User: What surface does this nanobody cover on its target, bacterial aminodeoxychorismate/anthranilate synthase component 2?

Target: MFLLIDNFDSFTFNLVQAFQQLGADPVVIRNDREKVLELAGSGELERVCLSPGPSNPQNAGFCLEFLARLPKEVPVLGVCLGHQTLGHFAGAPVKRAERIMHGKTSEVFHEGQSVFKGLPSPFTVCRYHSLIVPAEKAADRIEVTARTDQGEVMGLQYKDRPWHGVQFHPESILTPEGPKLLQNFLNIKG

Starting nanobody: EVQLVESGGGVVQPGRSLRLSCAASGFKIFTYYMHWVRQAPGKGLEWIGNIDLMEFANYNPSLKSLVTISRDDSTNTLYLQMNSLRAEDTAIYYCARKAPGADSGPDISYFDYWGKGTLVTVSS

In silico complex, binder last:
């Protein structure tokens, strides 16, 4: 099962549609359903996506409890709030960005690791967030996989499991290389 | 409303063990970084340790061999186990919550809620 946890995001269907266009079939469940926690321990999950959403990781329903119960080997992609939730789970701060971005684009630099494999560097991404995760503050557990030219963290990866986060919106039409990133995630084996 | 209530303090003989509890209400302790801090008479605050969301505990190096931090998410309770207590461990023991958005580290200036504390007196 490919589980997509919906954090009450107005763009969740765009993310679902993007995965469907790549031949995936995510099962969508809201973050406030106890079934999310049941599935974490079920052995049925092949991969998980944590959607964008409002607010902060502490108010993302069962997402943090789900991560604590999920087997390490199950691949995870966190998008925007999902990325921030992964950062918080690792011990990184999640704080107000110096540049608040509402549907604006940035150039993102990376070295082609994990979900960035085969993507140009830099590439254009759509940003819609007021919070950022300086993931280097939890470097014992996670590493930074992408940044803007101003040093803003745009991607993270866990060192001990296939858990990945992106601060930007790969499902947006303003992120033209987004489908390649999502395909890279789908290619990760548990 | 957020509350933290410590308990389990009292008078204890040197060399004994003691477990302190911190009952949390108004939030799920599992979603925050939770810490123990103590203050000996006439001294400043001393960070003891924390427990993170993955249940890994980090400790003040000077106390590492003497203390264990754990939590029970079903009862929303944080614990501090102290072993081989010494007279210098006499202090008020506080549990505290790290402010949302701050990292998991020991910087007490980012603790947004504190309990009232529980007194531990180590005396023969």
């Amino acid at each position: 099962m490919f589980l997509l946890i919906d954090n009450f995001d107005s763009f969740t269907f765009n993310l679902v549609q993007a995965f469907q266009q790549l031949g995936a079939d995510p099962v969508v469940i809201r973050n406030d359903r106890e079934k999310v926690l049941e599935l974490a321990g079920s052995g049925e999950l092949e991969r998980v996506c944590l959607s964008p959403g409002p607010s902060n990781p502490q108010n993302a329903g069962f997402c943090l409890e789900f991560l604590a119960r999920l087997p390490k080997e199950v691949p995870v992609l966190g998008v925007c709030l999902g990325h921030q939730t992964l950062g918080h789970f690792a011990g990184a701060p999640v704080k107000r960005a110096e540049r608040i971005m509402h549907g604006k684009t940035s150039e993102v630099f990376h070295e082609g690791q994990s979900v960035f494999k085969g993507l140009p560097s830099p590439f254009t991404v759509c940003r819609y967030h007021s919070l950022i995760v300086p993931a280097e503050k939890a470097a014992d557990r996670i590493e930074v996989t992408a940044r803007t030219d101003q040093g803003e963290v745009m991607g993270l990866q866990y060192k001990d499991r296939p858990w990945h986060g992106v601060q930007f919106h790969p499902e947006s039409i303003l992120t033209p290389e987004g489908p390649k990133l999502l395909q890279n995630f789908l290619n990760i084996k548990g | 409303e957020v509350q933290l209530v410590e308990s389990g303090g009292g008078v204890v003989q040197p060399g004994r063990s003691l477990r302190l509890s911190c009952a949390a209400s108004g939030f799920k302790i599992f979603t925050y970084y939770m810490h123990w801090v103590r203050q000996a008479p006439g001294k400043g605050l001393e960070w003891i340790g924390n427990i993170d969301l993955m249940e890994f505990a980090n400790y003040n190096p000077s106390l590492k061999s003497l203390v264990t931090i754990s939590r029970d998410d079903s009862t929303n309770t944080l614990y501090l186990q102290m072993n081989s207590l010494r007279a210098e461990d006499t202090a008020i023991y506080y549990c505290a919550r790290k402010a949302p958005g701050a990292d998991s580290g020991p910087d007490i200036s980012y603790f947004d809620y504190w309990g009232k504390g529980t007194l531990v007196t180590v005396s023969s």

Reply: It covers a patch of helices and loops. The target's helices supply Leu64, Glu65, His88 and Phe89, its loops supply Asn56, Gln58, Gly91 through Lys95, and Arg141, and a strand adds Tyr158. Numbering is sequential along each chain, not by an antibody scheme. All structures and binding effects here are computed, not measured.

User: How does changing the binder's phenylalanine 56 to threonine affect the bound state?

Reply: It is predicted to stabilise it. In CDR2, Phe56 only grazes target Arg141, whereas threonine's hydroxyl makes a hydrogen bond to it. A small polar group probably suits this charged neighbour better. This mutant becomes the baseline.

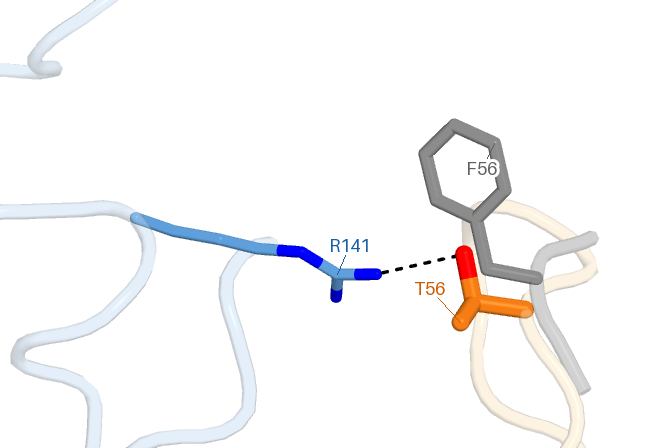
Phenylalanine 56 to threonine beside target Arg141, with the old side chain gray, the new one orange and target residues blue. The close-ups each come from a single predicted structure, whose polar contacts are dashed; the text follows the consensus of the predictions, so the two can differ.

User: How does lysine 28 to valine alter recognition of the target?

Reply: Predicted recognition is about the same, so the baseline stays. Lys28 in CDR1 forms a salt bridge with target Glu65, while valine makes no lasting contact. The bridge seems to add little, as is common for exposed ion pairs.

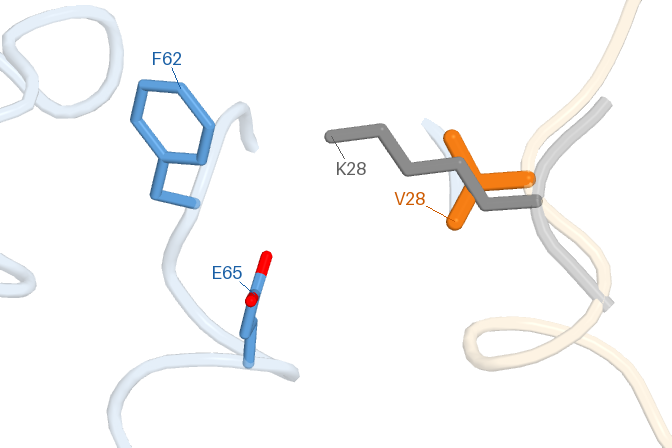
Lysine 28 to valine, with target Phe62 and Glu65.

User: Describe how a mutant with tyrosine 32 to histidine and aspartate 103 to glutamate binds.

Reply: It is predicted to bind far more weakly than the baseline and is set aside. Tyr32 in CDR1 rests against target Gln58, and Asp103 in CDR3 against target Pro93. The mutant cannot be placed reliably, so its contacts are unknown and neither substitution can be singled out.

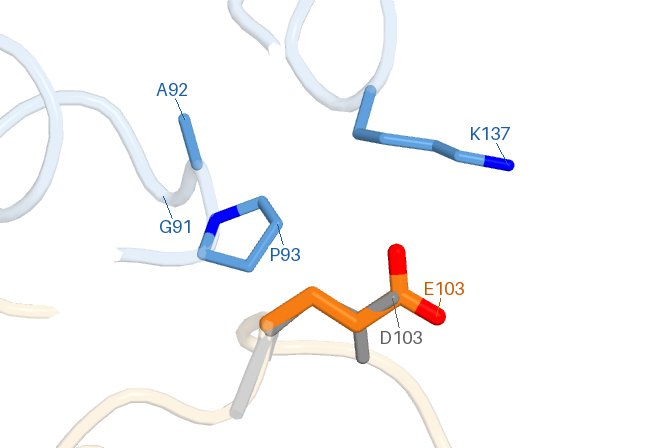
Aspartate 103 to glutamate, with target Gly91, Ala92, Pro93 and Lys137.

User: Would leucine 53 to tyrosine with serine 104 to glycine strengthen, weaken or preserve binding?

Reply: Weaken it greatly, by this prediction, so neither is kept. Leu53 in CDR2 sits against target Leu64 and Phe89, while Ser104 in CDR3 brushes target Gly91. No dependable arrangement emerges for the mutant. Tyrosine might crowd the hydrophobic patch, or glycine might loosen the loop.

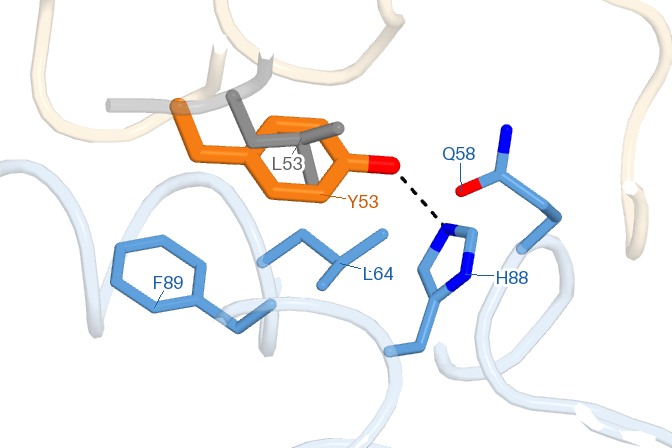
Leucine 53 to tyrosine, with target Gln58, Leu64, His88 and Phe89.

User: What do tyrosine 33 to phenylalanine and proline 100 to isoleucine do to the bound state?

Reply: The modelled complex is stabilised, and both join the baseline. In CDR1, Phe33 gives up tyrosine's hydrogen bonds to target His88 but still lies against His88 and Gly91, suggesting that the hydroxyl is dispensable. In CDR3, Ile100 settles against target Gln58, which proline scarcely reaches. Either substitution could supply the gain.

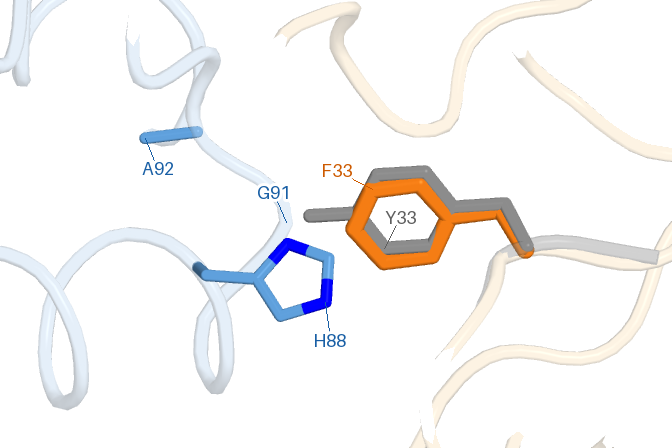
Tyrosine 33 to phenylalanine, with target His88, Gly91 and Ala92.

User: How does recognition respond to aspartate 52 to leucine with aspartate 103 to serine?

Reply: It is predicted to worsen sharply, and both aspartates stay. Asp52 in CDR2 forms a salt bridge with target Arg141, and binder Asp103 contacts target Pro93. Leucine cannot pair with a charge, which is a plausible cause, but with two changes and no trustworthy structure this remains uncertain.

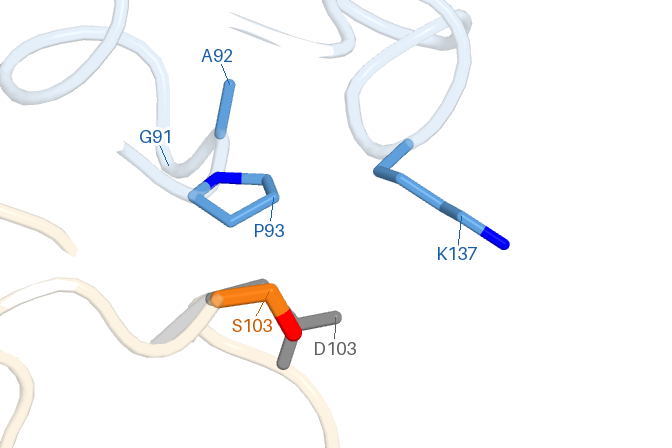
Aspartate 103 to serine, with target Gly91, Ala92, Pro93 and Lys137.

User: How does phenylalanine 30 to methionine with threonine 31 to alanine compare with the baseline?

Reply: It is expected to bind more tightly and becomes the baseline. In CDR1, Phe30 contacts target Glu65, while Met30 reaches Leu64 as well. Ala31 loses threonine's contact with Leu64 but keeps the backbone hydrogen bond to target His88, which binder Leu53 now also touches. A flexible chain beside a smaller neighbour may fit these helices more closely.

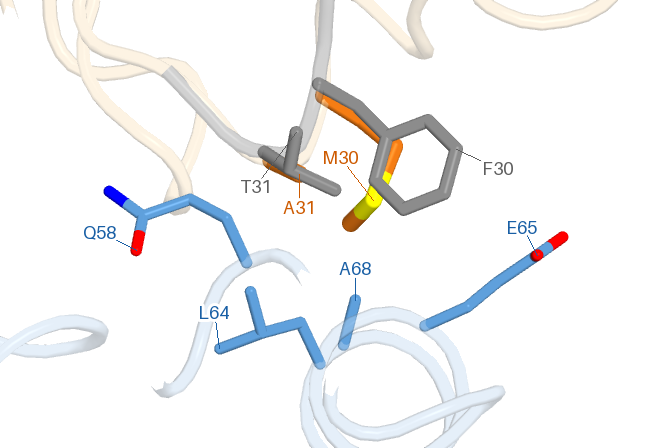
Phenylalanine 30 to methionine and threonine 31 to alanine, with target Gln58, Leu64, Glu65 and Ala68.

User: What is your best estimate for methionine 54 to tyrosine?

Reply: It weakens predicted binding, so methionine stays. Met54 in CDR2 nestles among target Phe89, Arg141 and Tyr158. Tyrosine trades Tyr158 for target Arg161, and binder Leu53 loses target His88. The rigid ring probably fits this space less well.

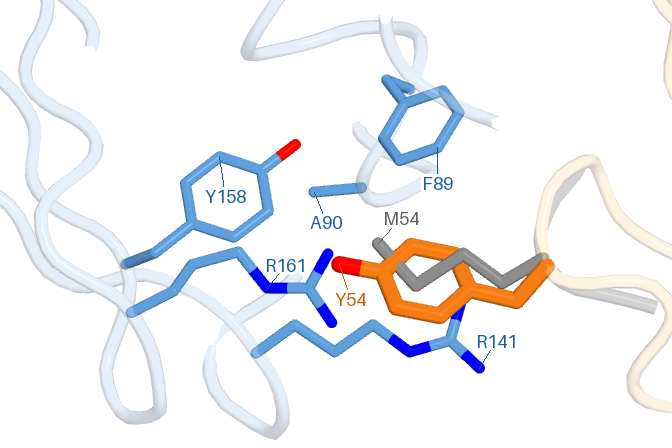
Methionine 54 to tyrosine, with target Phe89, Arg141, Tyr158 and Arg161.

User: How would you characterise the bound state with methionine 54 to leucine and serine 104 to aspartate?

Reply: It is computed to be strongly destabilised, and the pair is dropped. Leu54 keeps target Phe89 and Arg141 but misses Tyr158. Asp104 retains serine's backbone hydrogen bond to target Gly91 and adds packing there. Elsewhere, binder Leu53 leaves target His88, and binder Gly101 loses its backbone hydrogen bond to target Val94, so the disturbance seems to spread.

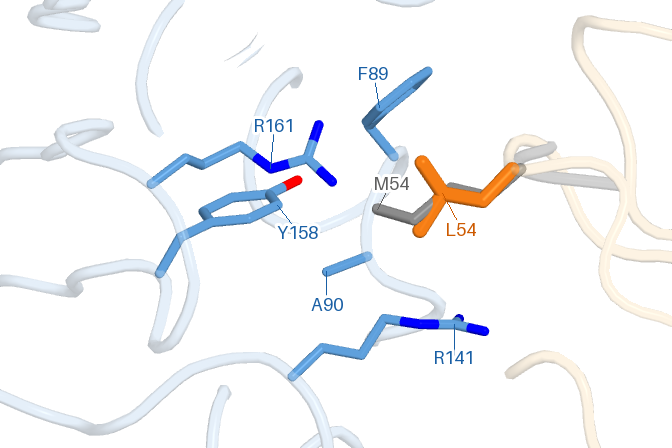
Methionine 54 to leucine, with target Phe89, Arg141, Tyr158 and Arg161.

User: How does isoleucine 100 to tyrosine alter recognition?

Reply: Predicted recognition becomes much worse, so isoleucine stays. Both side chains lie against target Asn56 and Gln58, and the contacts do not explain the difference.

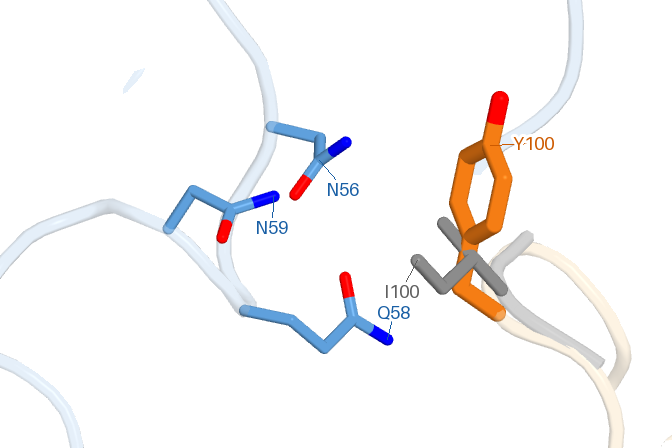
Isoleucine 100 to tyrosine, with target Asn56, Gln58 and Asn59.

User: Describe binding with phenylalanine 33 to isoleucine and glycine 101 to alanine.

Reply: Modelled binding is far weaker than for the baseline, which stands. Phe33 covers target His88 and Gly91, but isoleucine only skims Gly91. Ala101 touches target Lys95, and the backbone bond to target Val94 shifts from binder Gly101 to Ile100. Binder Asp103 and Ser104 lose target Pro93 and Gly91, respectively. The missing ring, a displaced CDR3 or both could be responsible.

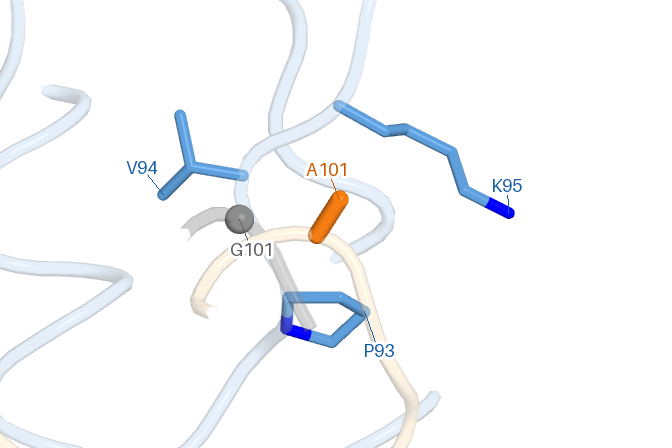
Glycine 101 to alanine, with target Pro93, Val94 and Lys95.

User: Does methionine 54 to leucine with alanine 102 to valine strengthen, weaken or preserve binding?

Reply: It is predicted to weaken it greatly, and neither is carried forward. Leu54 again misses target Tyr158. In CDR3, Ala102 grazes target Ala92 and Pro93, and valine only Pro93. The backbone bonds from binder Gly101 and Ser104 to target Val94 and Gly91 disappear. Two poor mutants share Leu54, which casts suspicion on it without isolating it.

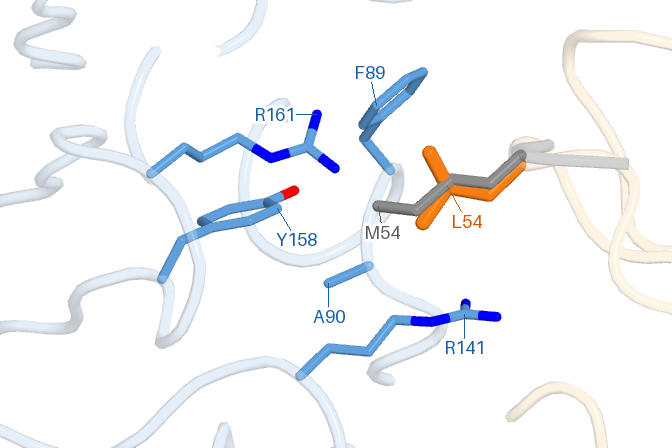
Methionine 54 to leucine, with target Phe89, Ala90, Arg141 and Tyr158.

User: What impact do lysine 28 to serine and isoleucine 100 to proline have on the bound state?

Reply: They destabilise the modelled complex, so the baseline holds. Ser28 lacks the salt bridge to target Glu65, and Pro100 reduces the packing against target Asn56 and Gln58 to a glancing touch of Gln58. Since valine at binder position 28 loses the same bridge at little cost, proline is the likelier cause.

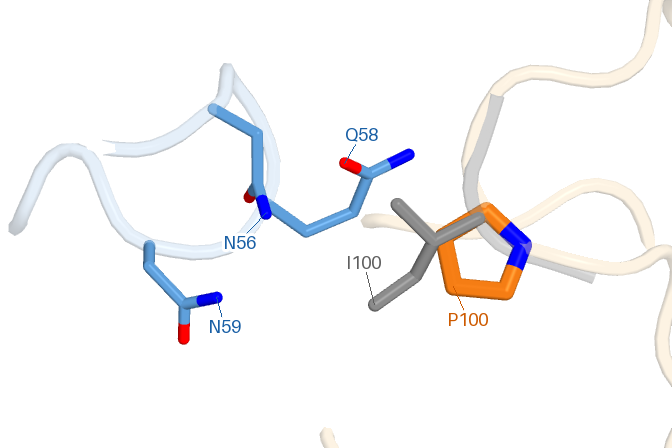
Isoleucine 100 to proline, with target Asn56, Gln58 and Asn59.

User: What happens to recognition with serine 104 to arginine?

Reply: It is predicted to be essentially unchanged, and serine stays. Arginine exchanges the backbone bond to target Gly91 for a salt bridge with target Asp140, but also approaches the positive charge of target Arg141. These effects may cancel.

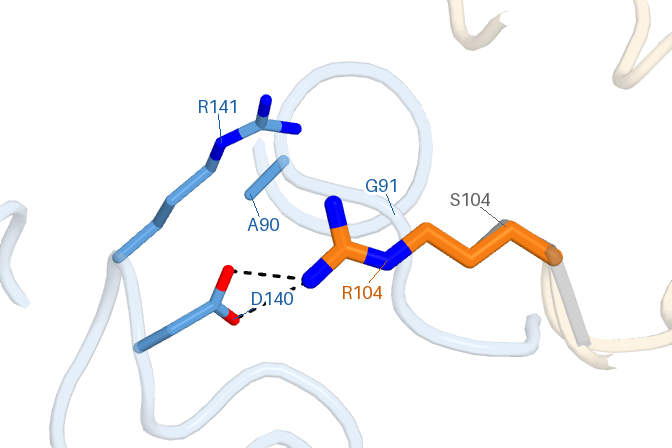
Serine 104 to arginine, with target Ala90, Gly91, Asp140 and Arg141.

User: How does alanine 31 to valine with isoleucine 100 to tyrosine compare with the baseline?

Reply: It is expected to bind more weakly and is not kept. Val31 retains the backbone bond to target His88 and adds contact with target Leu64, while binder Leu53 loses His88. Tyr100, like isoleucine, meets target Asn56 and Gln58. The setback is smaller than with Tyr100 alone, so valine may partly compensate.

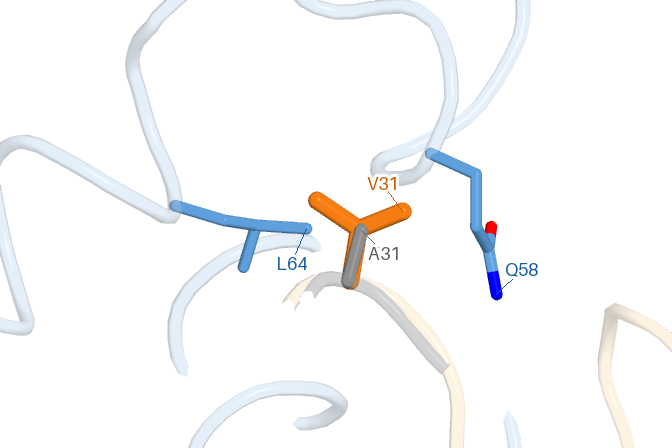
Alanine 31 to valine, with target Gln58 and Leu64.

User: Which design is best overall?

Reply: The one combining Met30, Ala31, Phe33, Thr56 and Ile100. It is predicted to bind far better than the start, with a confidently modelled interface.

Its sequence: EVQLVESGGGVVQPGRSLRLSCAASGFKIMAYFMHWVRQAPGKGLEWIGNIDLMETANYNPSLKSLVTISRDDSTNTLYLQMNSLRAEDTAIYYCARKAIGADSGPDISYFDYWGKGTLVTVSS

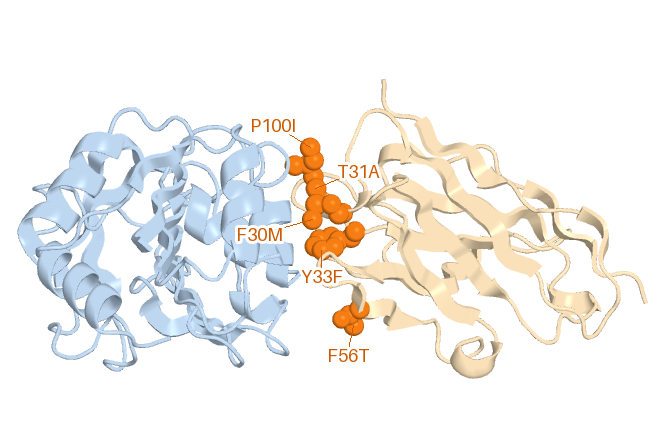
The whole final complex, with the target pale blue, the binder pale orange and side chains that differ from the start as orange spheres.

User: What does this target want from a binder?

Reply: The predictions favor closely fitting hydrophobic side chains over target Leu64, His88, Phe89 and Tyr158: the binder's flexible Met30 with small Ala31, aromatic Phe33, Leu53 and unbranched Met54. Beside target Arg141 they favor polar partners, acidic Asp52 and hydroxyl-bearing Thr56. In CDR3 they favor Ile100 against target Asn56 and Gln58, and a loop shape that lets Gly101 and Ser104 bond to the target's backbone. Binder Tyr32 and Asp103 seem worth retaining, though like many of these preferences, that rests on paired substitutions.

Binder position 28 tolerates valine, and 104 tolerates arginine. The predictions disfavor tyrosine at 54 or 100 and, less certainly, leucine at 54, proline at 100, tyrosine at 53, losing the ring at 33 or the charge at 52, and adding bulk at 101 or 102.